Editing a minibinder against a core-binding domain from Oscillospiraceae

The target is a core-binding (CB) domain-containing protein from Oscillospiraceae, or possibly one domain of it: MEELFKEWLANHTTLSANSVYKYSRAIVSISNDMISEKVLSASLYTITSSGDLTPLIKEIYSNASFMQKDKRGNKMYSNALNHYYDFLKER

The starting design is a 68-residue minibinder: HEEGEGESEEERRRRRREEERREEFNSLLRQLQILIELLETSSSPAKRRFLLSKIRETIREMREIAAQ

In silico complex, binder last:
């Protein structure tokens, strides 16, 4: 899913190549953190439906550790989640 | 036809900062929507206080970006 997501970002957005790379890798970082905290059982890249992603996004936004990390990163992680949702919705 | 493609470094940095500001604002807007939905389904007083605090913070950050 990561390669498909990168390809979609490059072809369907005006994001720079650096942003495309950052967002694709941010999904891995979020996944690892949320697996460690028992919010997720597997990587977000195993989610292939926007309907299945929606409740997970809500769980992630309820997590104080995620919100702190995302604020430190100037919303990079929430941006990545939003783009992954759009990718799943429009693919 | 690479003539005329050049932007000054300052123009590129300005355009990149505008992209970042726009991305941040849109992210805060989606965050606000999600927090409100969570508040609607939460009954825990402690969780409701956390959500309300984050909603207020999110709105303040959005106003700061809009003021630029």
């Amino acid at each position: 899913m990561e390669e498909l997501f990168k390809e979609w970002l490059a072809n369907h957005t005006t994001l720079s190549a650096n942003s495309v790379y950052k967002y694709s890798r941010a999904i891995v970082s979020i996944s690892n953190d949320m697996i460690s905290e028992k919010v997720l059982s597997a990587s977000l890249y195993t989610i292939t439906s926007s309907g299945d992603l929606t409740p997970l996004i809500k769980e992630i936004y309820s997590n104080a550790s995620f919100m702190q990390k995302d604020k430190r990163g100037n919303k990079m992680y929430s941006n990545a989640l939003n783009h992954y949702y759009d990718f799943l919705k429009e693919r | 036809h690479e003539e005329g493609e050049g932007e000054s470094e300052e123009e590129r940095r300005r355009r990149r900062r505008e992209e970042e500001r726009r991305e941040e604002f849109n992210s805060l807007l989606r965050q606000l929507q999600i927090l409100i939905e969570l508040l609607e389904t939460s009954s825990s007083p402690a969780k409701r206080r956390f959500l309300l605090s984050k909603i207020r913070e999110t709105i303040r950050e959005m106003r700061e970006i809009a003021a630029q």

The site is mostly helical. It includes the target's hydrophobic Tyr61 and Met67, its positively charged Lys58, Lys71 and Lys75, and a polar stretch running from Ser78 to Asp86. The binder lays its first helix across this surface, while glutamates on its second helix reach target Lys71. Every structure and outcome here comes from computation, and no binding has been measured. Each mutant is made from, and compared with, the best design so far, called the baseline.

1. What does S27N+R30F do to the starting design? In the binder's first helix, Ser27 lies against target Lys75 and hydrogen-bonds to target Ser78, while Arg30 rests on target Asn82 and forms a salt bridge with target Asp86. Result: The mutant ranks worse, and the model finds no reliable placement for it. The larger side chain at 27 or the lost charge at 30 could be responsible, and this pair alone cannot separate them.

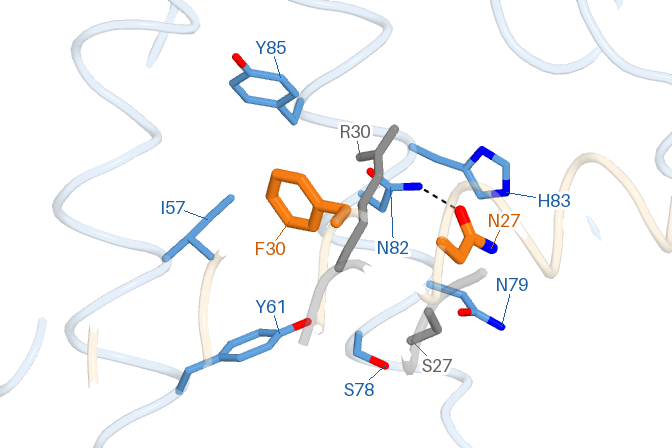
S27N+R30F is shown with old side chains in gray, new ones in orange and target residues, including Tyr61, Ser78 and Asn82, in blue. Only one of the repeated predictions is pictured each time, with dashes for its possible hydrogen bonds; only those that persist from model to model count as bonds in the text.

2. How does Q31F+E61D fare? Binder Gln31 touches target Tyr61 and Met67 and hydrogen-bonds to Lys75, and binder Glu61, in the second helix, pairs with target Lys71. Result: Predicted binding is reduced, and the binder's position becomes uncertain. A rigid ring may fit poorly at 31, or the shorter aspartate may fall short of the lysine.

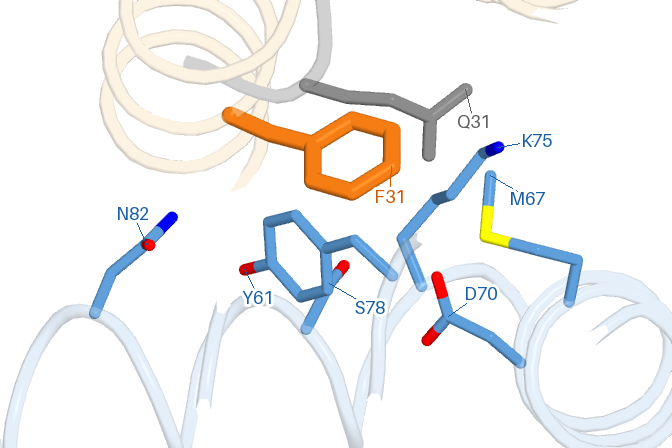
Q31F is shown among target Tyr61, Met67, Asp70 and Lys75.

3. What happens with R30F alone, which replaces the arginine that meets target Asn82 and Asp86? Result: Predicted binding is essentially unchanged, so the starting design remains the baseline. Phe30 nestles against target Ile57, Tyr61, Leu81, Asn82 and Tyr85, and binder Ile34 now reaches target Ile57. Binder Ser27 leaves target Lys75 and Ser78 for a hydrogen bond to Asn79. The new hydrophobic packing plausibly offsets the lost salt bridge. This also points to S27N as the harmful edit in the first mutant, at least alongside Phe30.

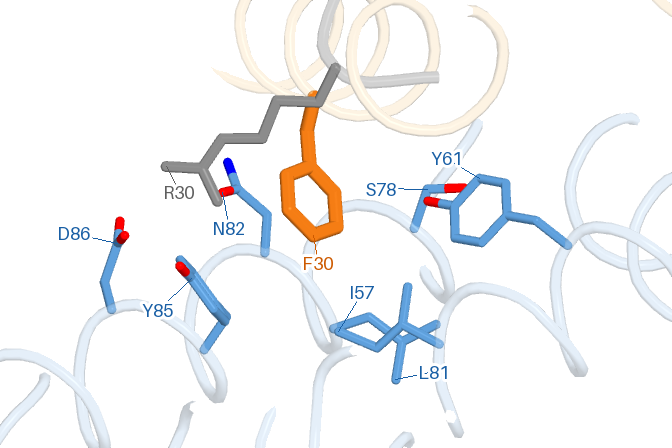
R30F is shown with target Ile57, Tyr61, Leu81, Asn82, Tyr85 and Asp86.

4. Does K47Q change anything? Binder Lys47, in the second helix, only grazes target Ser62. Result: The mutant is less likely to bind, by the model, which cannot settle on a bound arrangement. So faint a contact does not explain the loss.

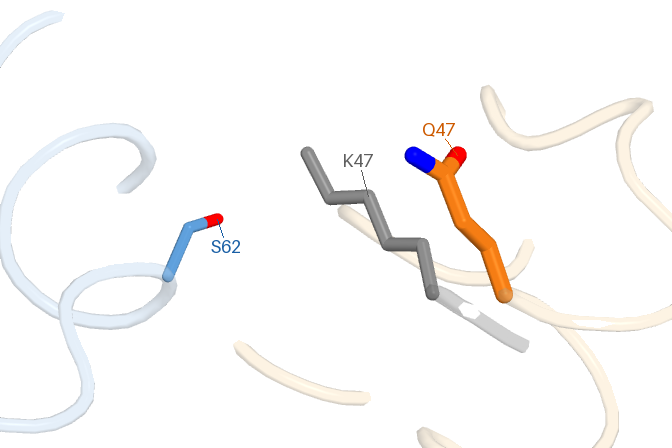
K47Q is overlaid on the baseline's pose beside target Ser62.

5. What follows from Q31M? It puts a flexible, nonpolar side chain where binder Gln31 lies on target Tyr61 and Met67 and hydrogen-bonds to Lys75. Result: The mutant ranks far better and becomes the baseline. Met31 keeps the packing on Tyr61 and Met67 and gives up the hydrogen bond. Elsewhere, binder Ser27 trades its contact with target Lys75 for a hydrogen bond to Asn79, and binder Lys54 and Glu57 settle against target Met67 and Lys71, respectively. Binder Glu23 loses its hydrogen bonds to target Tyr23 and His83. Methionine probably suits this hydrophobic patch because it fills a similar space without burying a polar amide.

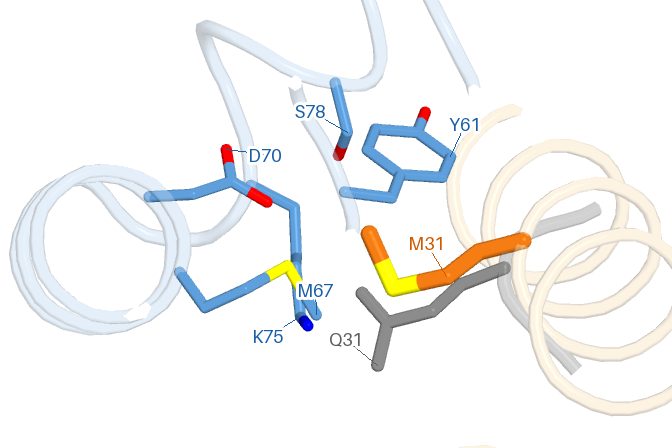
Q31M is shown next to target Tyr61, Met67 and Lys75.

6. How does R30L+F50R compare with the new baseline? Binder Arg30 still meets target Asn82 and Asp86, and binder Phe50, in the second helix, lies against target Ser62, Ala64 and Met67. Result: Predicted binding is greatly reduced, with no dependable model of the complex. Leucine cannot keep the salt bridge, and arginine brings a charge to where an aromatic ring was packed. Either change could account for the drop.

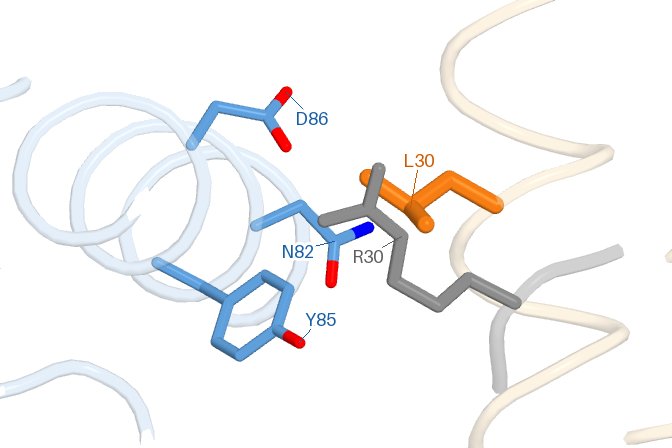
R30L is shown near target Asn82, Tyr85 and Asp86.

7. What is the effect of E19I+M31F? In the baseline, binder Glu19 hydrogen-bonds to Thr14 in a target loop, and binder Met31 covers target Tyr61 and Met67. Result: The mutant ranks far worse and cannot be placed with confidence. Both mutants carrying Phe31 have now lost ground, which suggests that the ring is too bulky or rigid here, though each also carries another edit.

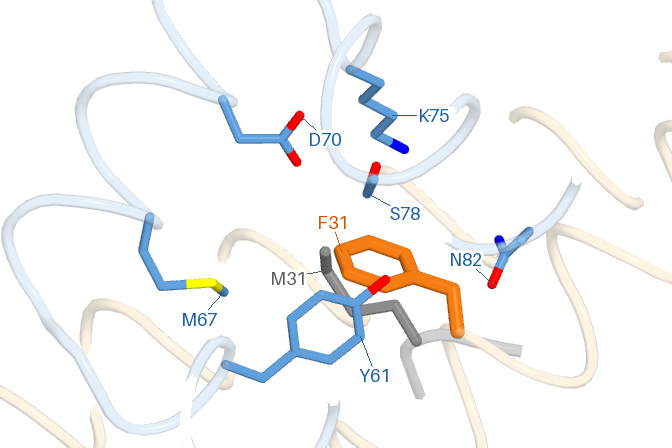
M31F is shown with target Tyr61, Met67, Lys75 and Ser78.

8. What about M31G, which removes the side chain lying on target Tyr61 and Met67? Result: This edit is expected to reduce affinity sharply, and no convincing bound structure emerges. Glycine leaves nothing to cover the hydrophobic patch and also tends to destabilize helices, so both effects may contribute.

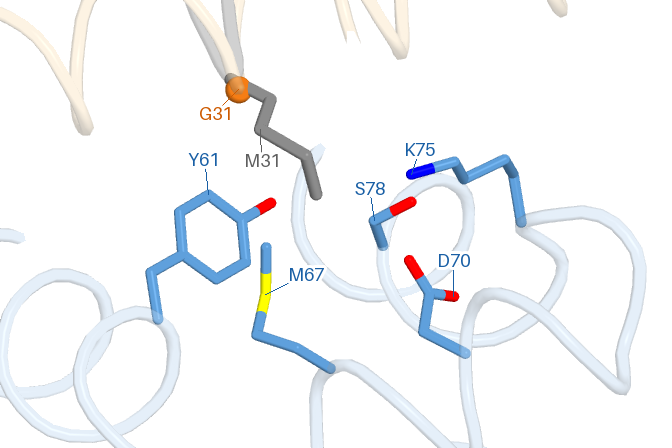
M31G is overlaid on the baseline's pose near target Tyr61 and Met67.

9. Where does S27Y+L38Y rank? Binder Ser27 hydrogen-bonds to target Asn79 and Asn82, while Leu38, further along the same helix, only brushes target Lys58, Tyr61 and Ser62. Result: It ranks far worse, and its contacts cannot be read reliably. Tyrosine may be too large for the space serine occupies, but crowding at 38 is also possible.

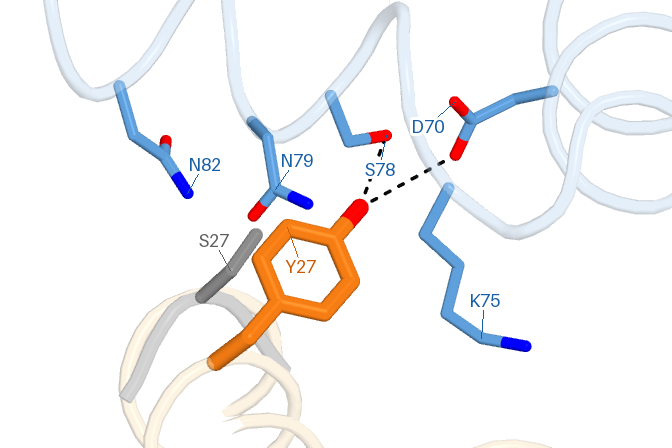
S27Y is shown among target Lys75, Ser78, Asn79 and Asn82.

10. What does Q33R+L38N do? Binder Gln33 has no lasting contact with the target, and binder Leu38 sits at the edge of target Lys58, Tyr61 and Ser62. Result: Predicted binding is improved, and both edits enter the baseline. Asn38 hydrogen-bonds to the backbone of target Lys58 and to target Ser62, while Arg33 finds no steady partner. A short amide seems to make use of polar groups that leucine cannot bond with. That makes L38N the likelier contributor, although neither edit is tested alone.

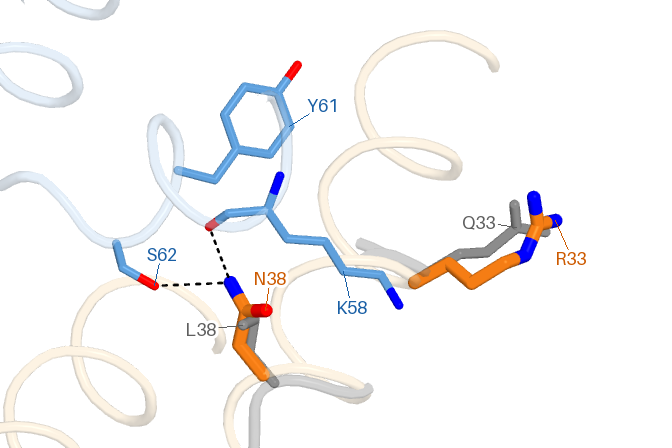
Q33R+L38N is shown with target Lys58, Tyr61 and Ser62.

11. How does the design respond to S27Q+E61Y? Binder Ser27 bonds to target Asn79 and Asn82, and in this baseline binder Glu61 forms its salt bridge with target Lys75. Result: The mutant is far less likely to bind, by the model, and has no well-defined position on the target. Glutamine may be too long to reproduce serine's hydrogen bonds, and tyrosine gives up the charge pairing. Their shares of the loss are unknown.

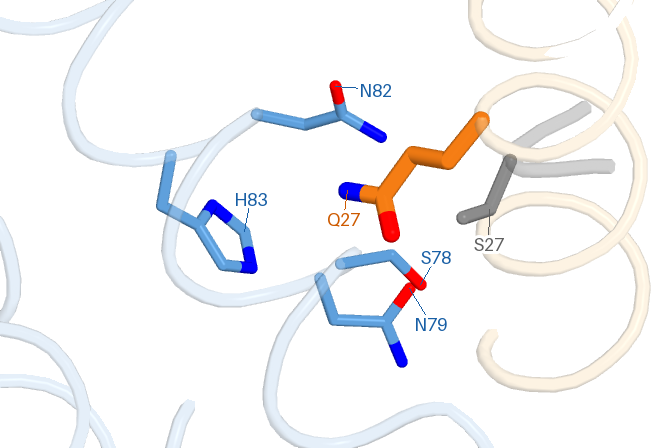
S27Q is shown beside target Ser78, Asn79, Asn82 and His83.

12. What comes of S27L+R30Q? These binder residues sit about a helical turn apart and both meet target Asn82, with Ser27 also bonding to target Asn79 and Arg30 to target Asp86. Result: Predicted binding is strongly reduced, leaving no trustworthy interface to inspect. Leucine's side chain cannot hydrogen-bond and glutamine cannot form a salt bridge, so the pair probably disrupts the polar network along this target helix.

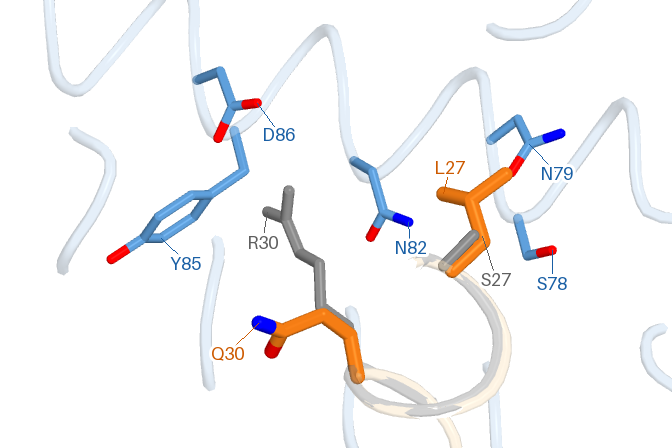
S27L+R30Q is overlaid on the baseline's pose with target Asn79, Asn82 and Asp86.

13. How does L35E+E37D perform? Binder Leu35 lightly touches target Tyr61 and Met67, and binder Glu37 forms a salt bridge with target Lys58. Result: The mutant ranks far worse, with no clear binding mode. A charge beside the hydrophobic patch is likely to be costly. Aspartate could also contribute, since it has a shorter reach than glutamate and favors helices less.

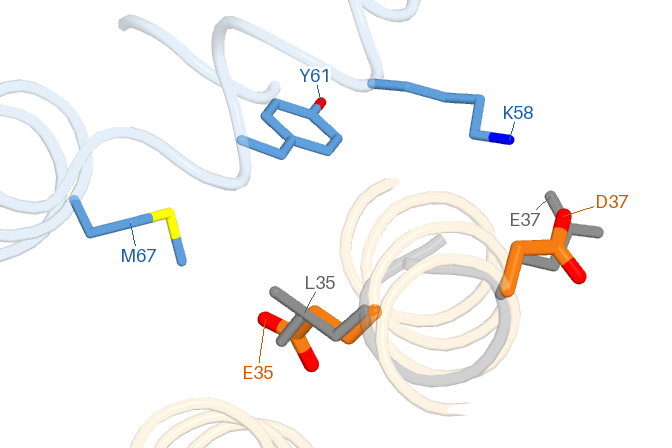
L35E+E37D is shown near target Lys58, Tyr61 and Met67.

14. What happens with N38D+F50K? Binder Asn38 bonds to target Ser62 and the Lys58 backbone, and binder Phe50 rests on target Ser62, Ala64 and Met67. Result: The pair is expected to reduce affinity greatly, and the model is unsure where the binder sits. Aspartate lacks the amide that can donate a hydrogen bond to a backbone carbonyl. As in the sixth mutant, a positive residue also replaces Phe50, so either edit is a plausible cause.

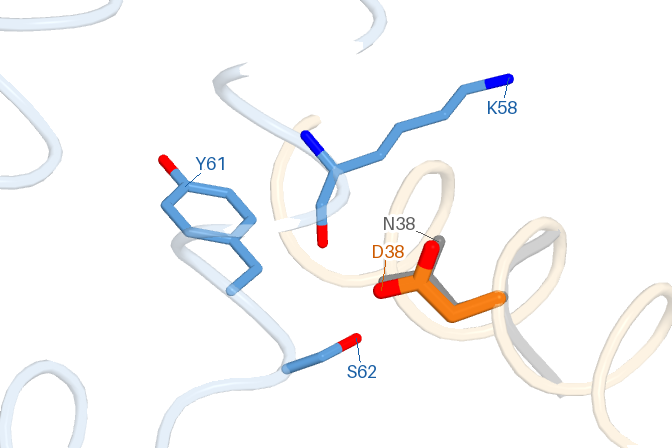
N38D is overlaid on the baseline's pose beside target Lys58, Tyr61 and Ser62.

15. What does N38Q do on its own? It keeps the amide that bonds to target Ser62 and the Lys58 backbone, and lengthens the side chain by one methylene. Result: Predicted binding is much reduced, and no reliable complex is found. The likely reason is geometric, with asparagine holding its amide at a suitable distance and glutamine overshooting.

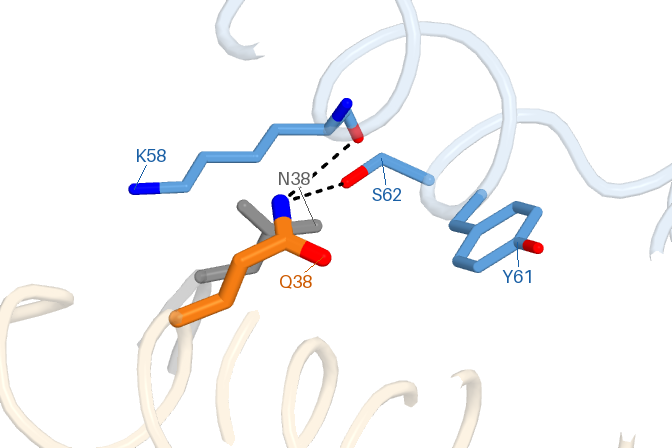
N38Q is shown with target Lys58, Tyr61 and Ser62.

16. How does E20Q+E24N fare? Both glutamates lie in the binder's first helix, and neither keeps a steady target contact in this baseline. Result: The mutant is more likely to bind, by the model, and becomes the baseline. Asn24 hydrogen-bonds to target Asn74 and Asn79 and leans on Lys75, while Gln20 only skims target Tyr23, Asn74 and Asn79. Binder Glu23 regains its hydrogen bonds to target Tyr23 and His83. The contacts suggest that a short, neutral amide at 24 suits this polar surface, though removing the charge at 20 may help too.

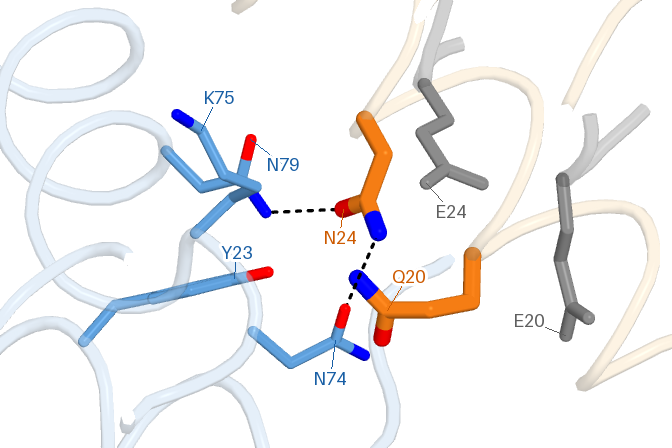
E20Q+E24N is shown with target Tyr23, Asn74, Lys75 and Asn79.

The best design overall carries E20Q+E24N+Q31M+Q33R+L38N. It ranks far better than the start, and its interface is predicted with confidence.

Final sequence: HEEGEGESEEERRRRRREEQRRENFNSLLRMLRILIENLETSSSPAKRRFLLSKIRETIREMREIAAQ

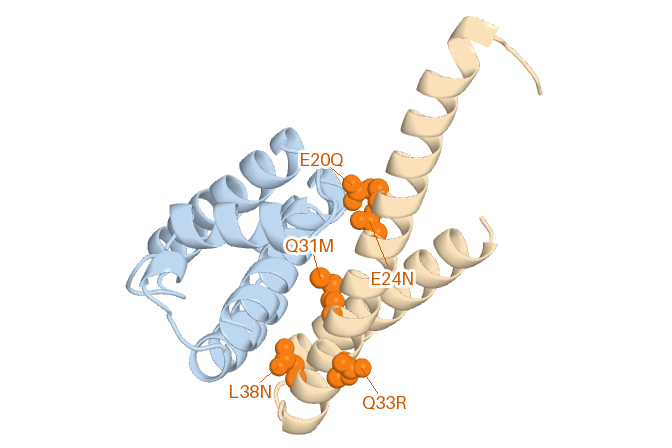
The whole final complex is shown with the target in pale blue, the binder in pale orange and the side chains that differ from the start as orange spheres.

For this target, the predictions favor a hydrophobic center flanked by closely fitted polar groups. The clearest preference is at binder position 31, where methionine on target Tyr61 and Met67 ranks far above glutamine or glycine. Binder Ile34, Leu35 and Phe50 extend the packing around it. On either side, the predictions favor short hydrogen-bonding residues on the binder: Asn24 toward target Asn74 and Asn79, Ser27 toward target Asn79 and Asn82, and Asn38 toward target Ser62 and the Lys58 backbone. Binder Glu37, Glu57 and Glu61 complement target Lys58, Lys71 and Lys75, respectively, and binder Glu23 bonds to target Tyr23 and His83. Binder Arg30 pairs with target Asp86, although phenylalanine does about as well there in the starting design.

On the evidence of single edits, the predictions argue against glycine at 31, glutamine at 38 and, for unclear reasons, glutamine at 47. With less certainty, because the edits come in pairs, they also disfavor enlarging Ser27, placing phenylalanine at 31, putting a charge at 35, 38 or 50, and shortening or removing the glutamates that reach the target's lysines.